A lone tryptophan sits beside an isoleucine and a phenylalanine on the strands of this binding site, with charged residues nearby. The target is the bacterial large ribosomal subunit protein bL9, and the binder is a nanobody.

Target sequence: MKVILCENVPNLGEMGSTVKVAEGYARNYLLPRKMAVPAESDSAKQIEHEMRIIKRREEKHRAEMTELAKKIEALTIEFTMRAGEEDKLFGSVTAAQIAEGLAEKGYQVDRKNIHIEEPIRTLGIFTVPAKLAKGVEANIKVWVKKLEEEATE

Starting nanobody: QVQLQESGGGTVQPGGSLKLSCSAAPELTFRTRTLGWFRQAPGQEREFVAGIFKSDDATYYADSVKGRFTISRDNAMNAVYLQMNSVKAEDTAVYYCAADSRSSMILNHRYWAYWGQGTQVTVSS

Computed backbone of the complex, before any changes:
Amino acid sequence: MKVILCENVPNLGEMGSTVKVAEGYARNYLLPRKMAVPAESDSAKQIEHEMRIIKRREEKHRAEMTELAKKIEALTIEFTMRAGEEDKLFGSVTAAQIAEGLAEKGYQVDRKNIHIEEPIRTLGIFTVPAKLAKGVEANIKVWVKKLEEEATE
Amino acid sequence: QVQLQESGGGTVQPGGSLKLSCSAAPELTFRTRTLGWFRQAPGQEREFVAGIFKSDDATYYADSVKGRFTISRDNAMNAVYLQMNSVKAEDTAVYYCAADSRSSMILNHRYWAYWGQGTQVTVSS
């Protein structure tokens, strides 16, 4: 028997998915509890309509985030920091600092979505991925420049 | 240890132009590498001049050469170039081509894996 799930059902499927189940399981458990509806019912058509709306909203959001990613990837976020021997920083560039740099450029990206795989502890240009949405990442260019102290006179 | 070959160095007048080229043996594929140009004046450390990322061909320049020099690559020819325009006396140096497998472009020359022997550029009137 084919049914459409009205909610996430562990070990069976996600809300809105169509699954084939034993007739007794559907009739004695899923349908009475309103956890599913028959696939060819009016309730199934309602759920399919609502799922189409949700998918369209998600697709629109992903498209918007893809355009945002292009804008972020056109930036280079610069940090001027003191460096010691062999151009090593005394600390590192953190996800929080990168998020602040993006915010100064007008872009709000949660630091939890900025993933620094290798610590940024030297002068250079680094590519740091940020997750903007499911399946959408922006590669942020981060340029760490040396702080040059002015000569005292 | 030398696997890269620079060419195109020479003497050029101030304000003039020069194009440096660098190629590698076939086993060292430039397409999969971040490429860079460094230079060394007498008595100084090698300094970063320009670089081009492997992943997206984004380019970066030292402030001293920005707007005057252009790095480019030709993956089919396994080559990288440095177009030097509006050259200055301060540009006089031995120029080195470098390559590295990392997606980062670390400015300190000690972090780069592959080097050429260098080509002399002299800016004099």
């Amino acid at each position: 028997m084919k049914v459409i799930l009205c909610e996430n059902v562990p070990n069976l499927g996600e809300m809105g998915s169509t699954v084939k189940v034993a007739e007794g399981y559907a009739r004695n458990y899923l349908l009475p509890r309103k956890m599913a509806v028959p696939a060819e019912s009016d309730s199934a058509k309602q759920i399919e309509h609502e799922m189409r709306i949700i998918k369209r909203r998600e697709e629109k959001h992903r498209a918007e985030m893809t355009e945002l990613a292009k804008k972020i990837e056109a930036l280079t976020i610069e940090f001027t920091m003191r460096a010691g021997e062999e151009d090593k920083l005394f600390g590192s560039v953190t996800a929080a600092q990168i998020a602040e740099g993006l915010a100064e450029k007008g872009y709000q990206v949660d630091r939890k979505n900025i993933h620094i795989e290798e610590p940024i502890r030297t002068l250079g240009i680094f590519t740091v991925p940020a997750k903007l949405a499911k399946g959408v990442e922006a590669n942020i260019k981060v340029w760490v420049k040396k702080l040059e102290e002015e000569a005292t006179e | 240890q030398v696997q890269l070959q620079e060419s195109g160095g020479g003497t050029v007048q101030p304000g003039g132009s020069l194009k440096l080229s660098c190629s590698a043996a076939p086993e060292l594929t430039f397409r999969t590498r971040t490429l860079g140009w460094f230079r060394q004046a007498p008595g100084q450390e090698r300094e970063f001049v320009a670089g081009i990322f492997k992943s997206d061909d984004a380019t970066y320049y030292a402030d001293s050469v920005k707007g005057r020099f252009t790095i480019s690559r030709d993956n089919a020819m396994n080559a990288v170039y440095l177009q030097m325009n509006s050259v200055k006396a301060e540009d006089t140096a031995v120029y080195y081509c470098a390559a590295d497998s990392r997606s980062s472009m670390i400015l300190n020359h000690r972090y780069w894996a592959y080097w050429g022997q260098g080509t002399q550029v002299t800016v004099s009137s």

Nothing here comes from a binding experiment: every structure and outcome is computed. Numbering runs sequentially along each chain and follows no antibody scheme.

In the starting model, the nanobody's CDR3 forms backbone hydrogen bonds with target L123 and I125, while CDR2 meets target T76, I125, K141 and W143. Each design is made from the current lead, the best so far, which at first is the starting nanobody.

## Design 1: S104M

S104M puts a long methionine in place of a CDR3 serine that rests against target F126. Does it weaken or strengthen predicted binding?

Result: It weakens it greatly. No reliable binding arrangement emerges, perhaps because methionine needs more room than this spot offers.

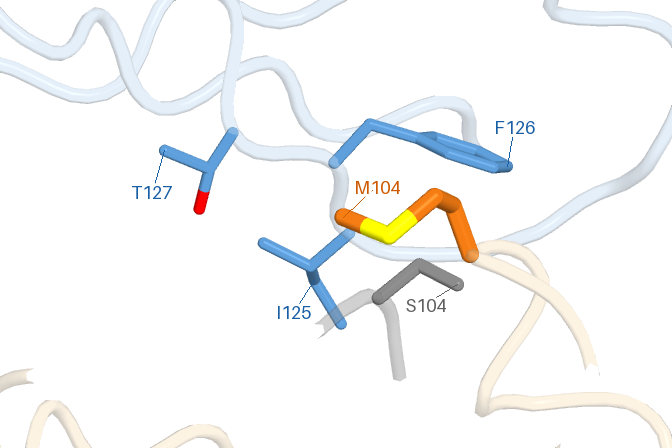
S104M beside target I125, F126 and T127, with the old side chain in gray, the new one in orange and target residues in blue. Dashes in these pictures mark polar contacts in a single prediction; the discussion ignores those that don't recur across predictions.

## Design 2: Y111L

Y111L gives leucine to a CDR3 position whose tyrosine only grazes target E86, K88 and T122. Should we expect a downgrade from the current lead?

Result: No, essentially a lateral move, and the mutation is not kept. Leucine makes no lasting target contact, and binder N108 and R110 lose their packing against target D87 and E86, respectively. The tyrosine apparently contributes little here.

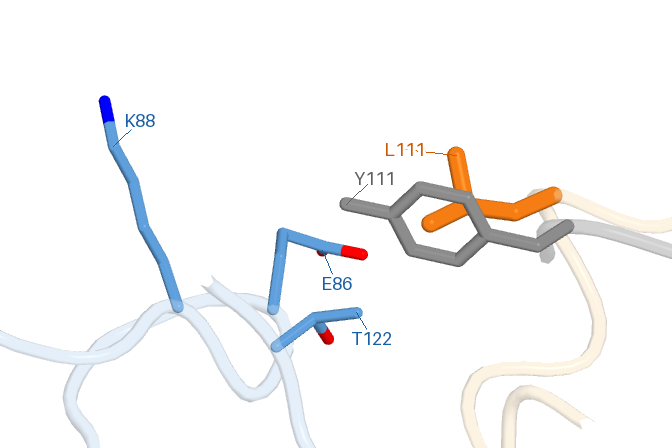
Y111L with target E86, K88 and T122.

## Design 3: M105Q and L107N

M105Q and L107N turn two hydrophobic CDR3 side chains into amides. Binder M105 lies against target I125, binder L107 against target L123 and G124, and both hydrogen-bond to the target backbone. Does the pair raise, lower or preserve predicted binding?

Result: It lowers it sharply, leaving the binder's placement uncertain. Polar amides probably suit this greasy surface poorly, though neither mutation can be blamed alone.

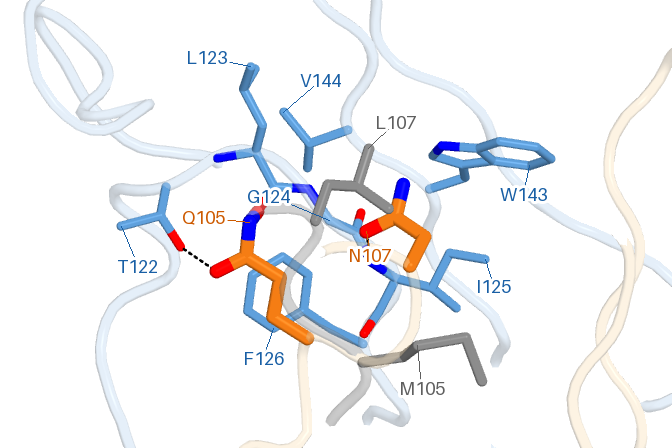
M105Q and L107N along target T122 to F126, with W143 and V144.

## Design 4: D56T

D56T replaces the CDR2 aspartate that forms a salt bridge with target K141. Is this design a predicted improvement over the current lead?

Result: No, it is a large step backward, with no dependable model of the complex. Neutral threonine cannot balance the lysine's positive charge, which may explain the loss.

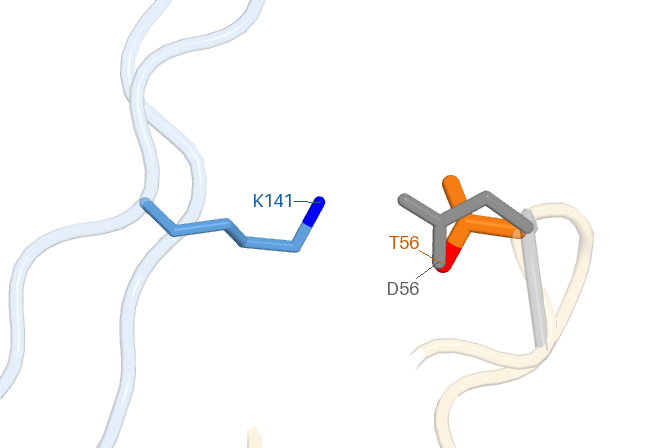
D56T and target K141, overlaid on the earlier design's pose.

## Design 5: D56E

D56E lengthens the same aspartate by one carbon, keeping a negative charge opposite target K141. Does it cost anything in modelled binding?

Result: Yes, a great deal, and the binder cannot be placed with confidence. Since threonine and glutamate both fare badly, the position seems to need aspartate's short reach as well as its charge.

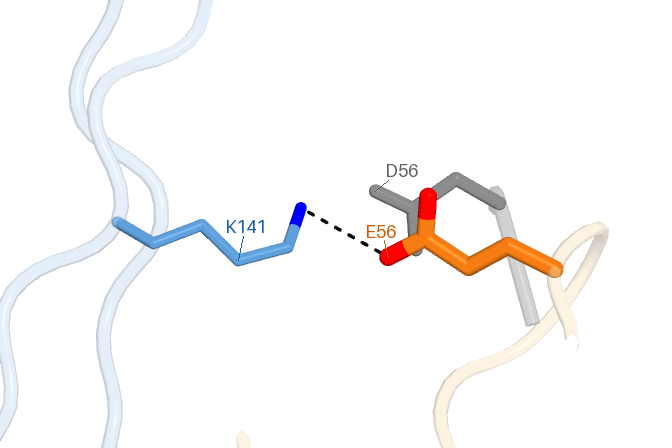
D56E with target K141.

## Design 6: Y60H and S103T

Y60H shrinks a CDR2 ring that hydrogen-bonds to target T76 and nestles against T76, I125 and W143. S103T adds a methyl group to a CDR3 serine that brushes target T127. True or false: together they boost predicted affinity?

Result: False; predicted affinity falls steeply, and no clear complex is found. Histidine may cover the patch less well than tyrosine, but S103T could share the responsibility.

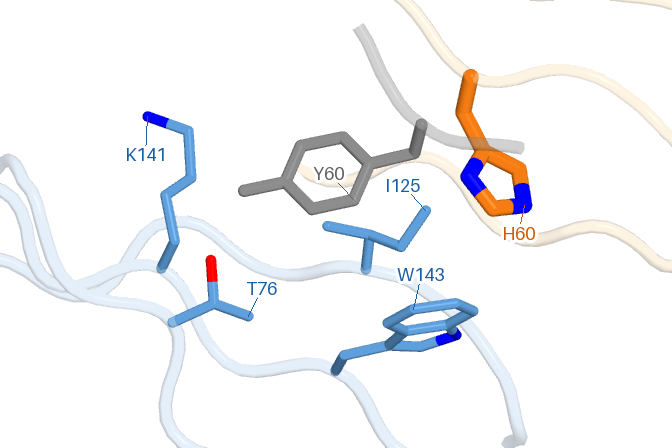
Y60H with target T76, I125, K141 and W143.

## Design 7: N108R

N108R puts arginine in CDR3, where asparagine hydrogen-bonds to the backbone of target E86 and touches D87. Is binding expected to weaken or strengthen?

Result: It is expected to strengthen, and this design becomes the current lead. Arginine lies against both acidic residues and forms a salt bridge with E86, while binder R110 trades its packing against E86 for a salt bridge. A long, positive side chain plausibly complements this negative patch.

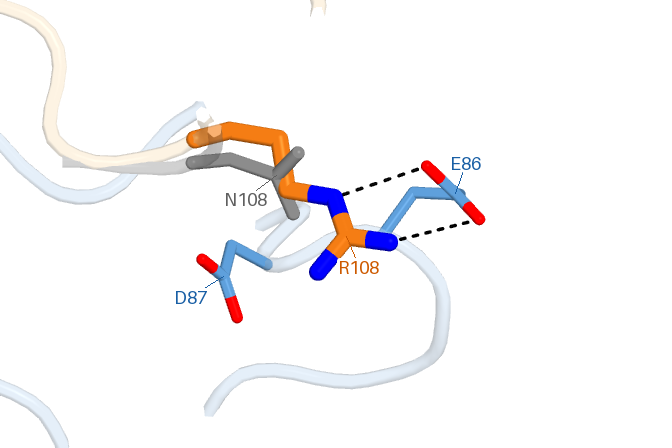
N108R with target E86 and D87.

## Design 8: L107F

L107F puts an aromatic ring in place of the CDR3 leucine that touches target L123 and G124 and shares a backbone hydrogen bond with L123. Do the predictions count this as a downgrade?

Result: Yes, a severe one, with no trustworthy bound arrangement. Phenylalanine is hydrophobic too, so its bulk and rigid shape are the likelier trouble, perhaps pushing the backbones apart.

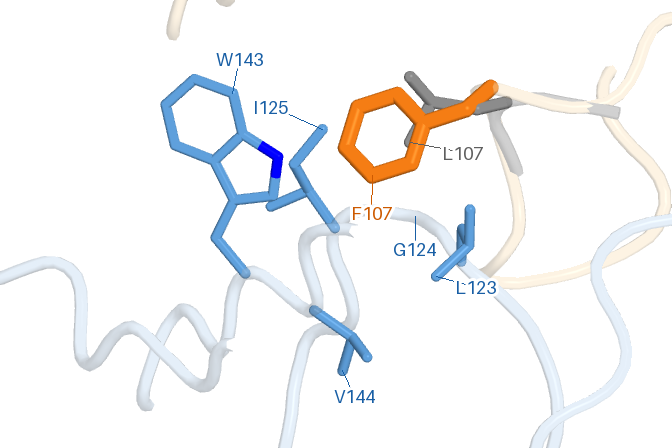
L107F near target L123, G124, I125 and W143, overlaid on the earlier design's pose.

## Design 9: R108T

R108T exchanges the binder's new arginine, which contacts target D87 and pairs with E86, for threonine. Does it raise, lower or preserve computed binding?

Result: It lowers it markedly, and the docking becomes uncertain. Threonine lacks arginine's charge and reach, and its branched shape may not reproduce the original asparagine's hydrogen bond either.

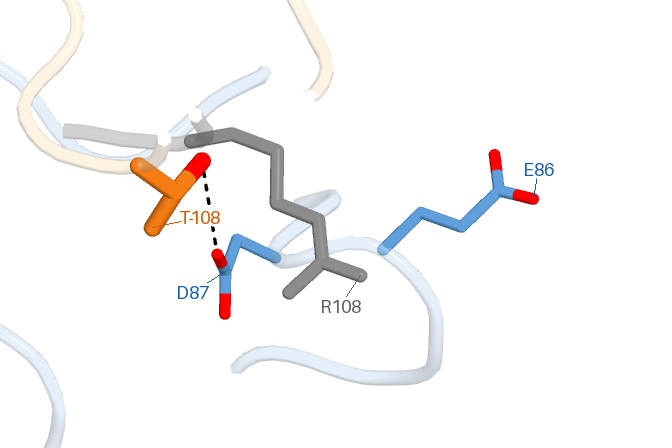
R108T with target E86 and D87.

## Design 10: Y60K

Y60K substitutes lysine for the CDR2 tyrosine, which in the current lead hydrogen-bonds to target T76 and touches T76, I125, K141 and W143. Is the design predicted to improve on that lead?

Result: No, it falls far behind and yields no convincing complex. Lysine offers no flat ring for the hydrophobic patch, and its charge may be repelled by target K141.

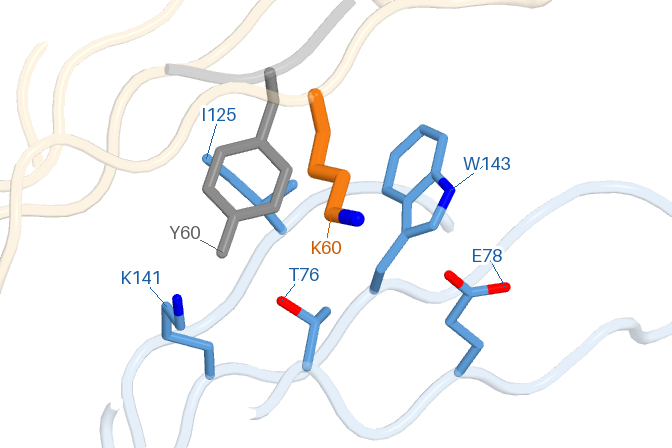
Y60K with target T76, E78, I125, K141 and W143.

## Design 11: M105S

M105S trims to serine the CDR3 methionine that meets target I125 through both packing and a backbone hydrogen bond. Is there any cost in predicted binding?

Result: Yes, a heavy one. The nanobody takes a different pose, in which serine has no consistent contact with the target. A hydrophobic side chain here probably helps hold the backbone pairing in place.

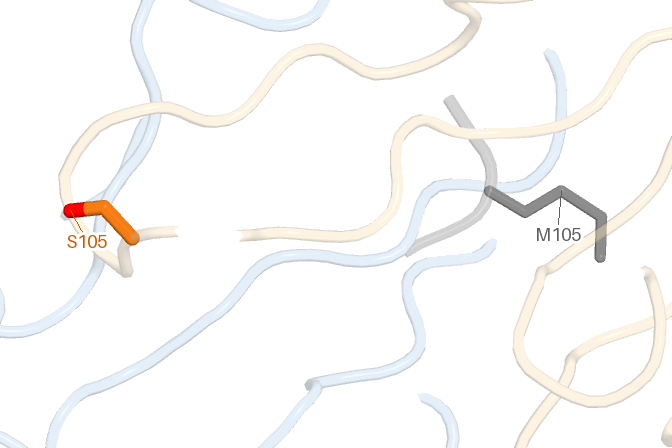
M105S, with no target residue near enough to be drawn.

## Design 12: D56T and R108L

D56T and R108L neutralize two binder residues that form salt bridges with target K141 and E86, respectively. True or false: the pair increases computed affinity?

Result: False; computed affinity drops a long way, and the binder finds no well-defined position. D56T was already very damaging alone, so this says little about leucine at 108.

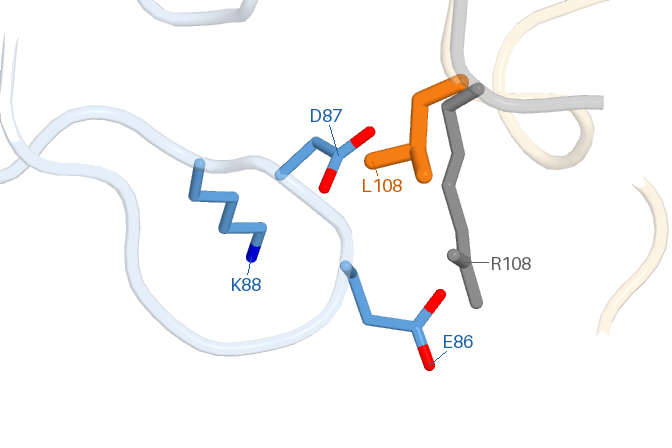
R108L with target E86, D87 and K88.

## Design 13: S104N

S104N changes the CDR3 serine against target F126 to asparagine. Does modelled binding weaken or strengthen?

Result: It strengthens, and S104N joins N108R in the current lead. Asparagine keeps the F126 contact and adds a hydrogen bond to the backbone of target T127, although binder S103 loses a backbone hydrogen bond to that residue. A compact amide seems able to reach a polar partner without the crowding that methionine may cause.

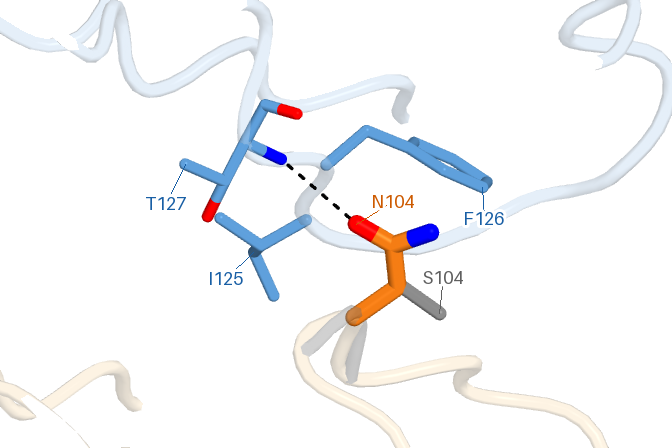
S104N with target I125, F126 and T127.

## Design 14: F30S and M105I

F30S removes a CDR1 ring that has no persistent target contact. M105I puts isoleucine in place of the CDR3 methionine that packs and pairs backbones with target I125. Should this be considered a predicted downgrade?

Result: No, an upgrade, and both mutations enter the current lead. Isoleucine keeps both interactions with I125, while binder S30 stays out of the interface. Binder S103 gains backbone hydrogen bonding with target T127.

There are trade-offs: binder Y60 loses contact with target K141, binder L107 with target G124, and binder D63 gives up a salt bridge to target K145. The binder's framework E45 also comes near the like-charged target E86. Isoleucine favors extended backbones and may steady CDR3 along the target strand, but its effect is not separated from that of F30S.

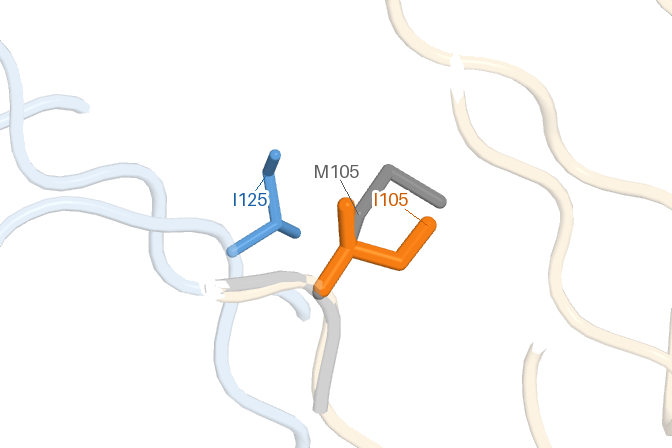
M105I with target I125.

## Design 15: F53W and S103G

F53W enlarges the CDR2 ring lying against target I125 and K141. S103G removes the side chain of the CDR3 serine whose backbone bonds to target T127. Is predicted binding raised, lowered or preserved?

Result: It is lowered. Tryptophan keeps the ring's contacts and adds a hydrogen bond to T127, but glycine retains only part of the backbone bonding. Binder Y60 loses its hydrogen bond to target T76, and binder I105 its packing against target I125. The larger ring may displace its neighbors, or glycine may loosen the loop.

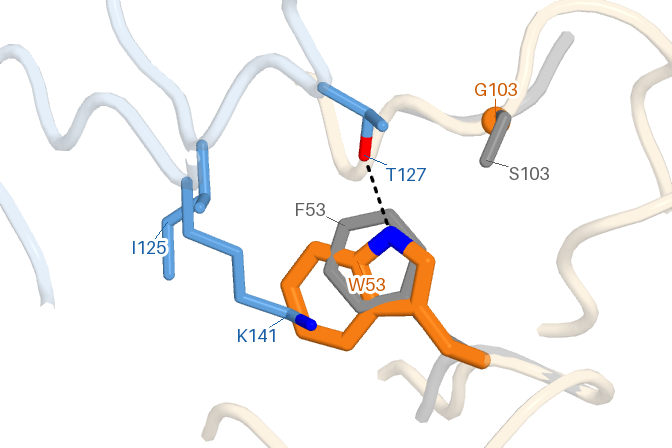
F53W and S103G with target I125, T127 and K141.

## Design 16: I105R

I105R brings arginine to the CDR3 position where isoleucine sits against target I125 and bonds to its backbone. Do the predictions show an improvement over the current lead?

Result: No, a major setback, with no reliable fit to the target. Arginine helps beside the acidic patch, but burying its charge against a hydrophobic residue is probably costly.

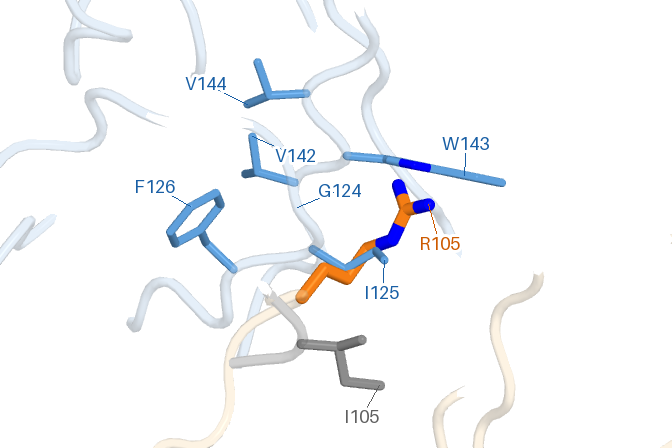
I105R near target I125, F126 and W143, overlaid on the earlier design's pose.

## Design 17: F53G

F53G replaces the CDR2 phenylalanine touching target I125 and K141 with glycine. Does it cost us any predicted binding?

Result: Yes, much is lost, and the bound arrangement is unclear. Glycine has no side chain to cover I125 or the lysine's hydrocarbon stem, and it may also make CDR2 too flexible.

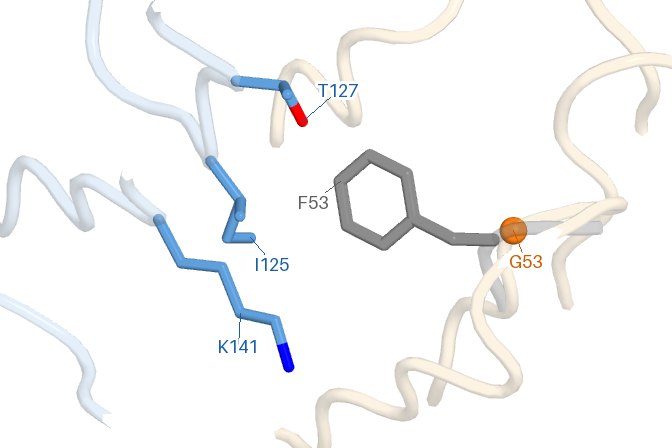
F53G with target I125, T127 and K141.

## Design 18: I105H

I105H sets histidine in place of the CDR3 isoleucine that packs and pairs with target I125. True or false: modelled affinity goes up?

Result: False; modelled affinity goes far down, with no settled placement for the binder. Like serine and arginine, histidine is probably too polar for this spot, and its ring may also fit poorly.

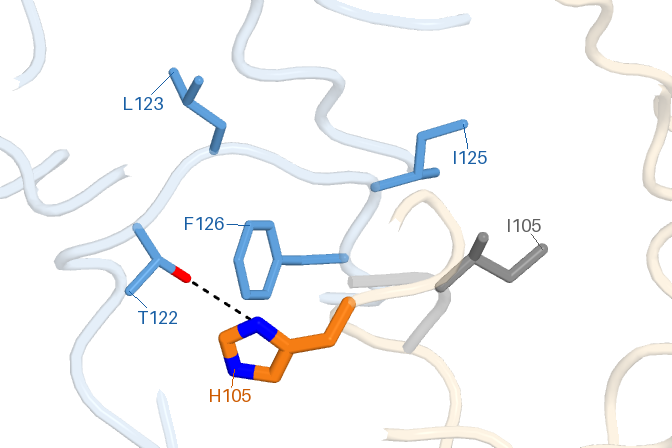
I105H with target T122, L123, I125 and F126.

## What this target wants

The best design overall is design 14, which carries F30S, S104N, M105I and N108R. It is predicted to be far better than the starting nanobody, and its interface is modelled with confidence.

Final nanobody: QVQLQESGGGTVQPGGSLKLSCSAAPELTSRTRTLGWFRQAPGQEREFVAGIFKSDDATYYADSVKGRFTISRDNAMNAVYLQMNSVKAEDTAVYYCAADSRSNIILRHRYWAYWGQGTQVTVSS

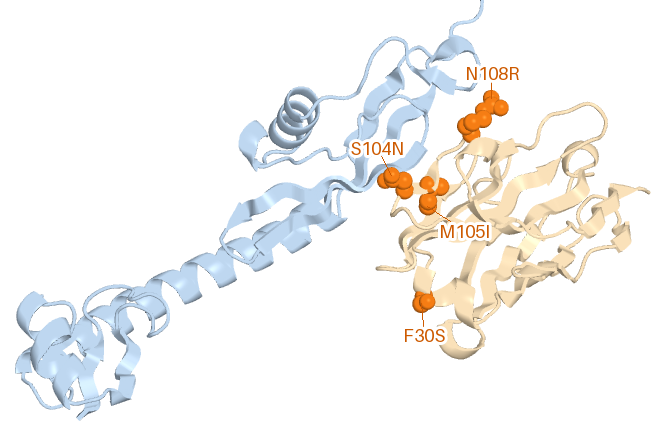
The whole final complex, with the target in pale blue, the binder in pale orange and side chains that differ from the start as orange spheres.

The predictions favor a CDR3 that pairs its backbone with the target from L123 to T127, through binder positions 103, 105 and 107. Along this stretch they prefer a compact polar residue at 104, especially asparagine, isoleucine or methionine at 105, and leucine at 107. Binder I106 covers target T122 and F126, though no alternative is tested.

Around that core, they favor phenylalanine at binder 53 and tyrosine at 60, both against target I125, with the tyrosine also reaching W143. They also favor matched charges: aspartate at binder 56 for target K141, and arginine at 108, which in the final model forms salt bridges with target E86 and D87, supported by binder R110 at E86.

The changes to avoid, by these predictions, are polar or charged residues at binder 105, methionine at 104, phenylalanine at 107, threonine at 108 and loss of the ring at 53 or 60. Even a conservative swap such as D56E deserves caution, because this site appears to select for side-chain length and shape as well as chemistry.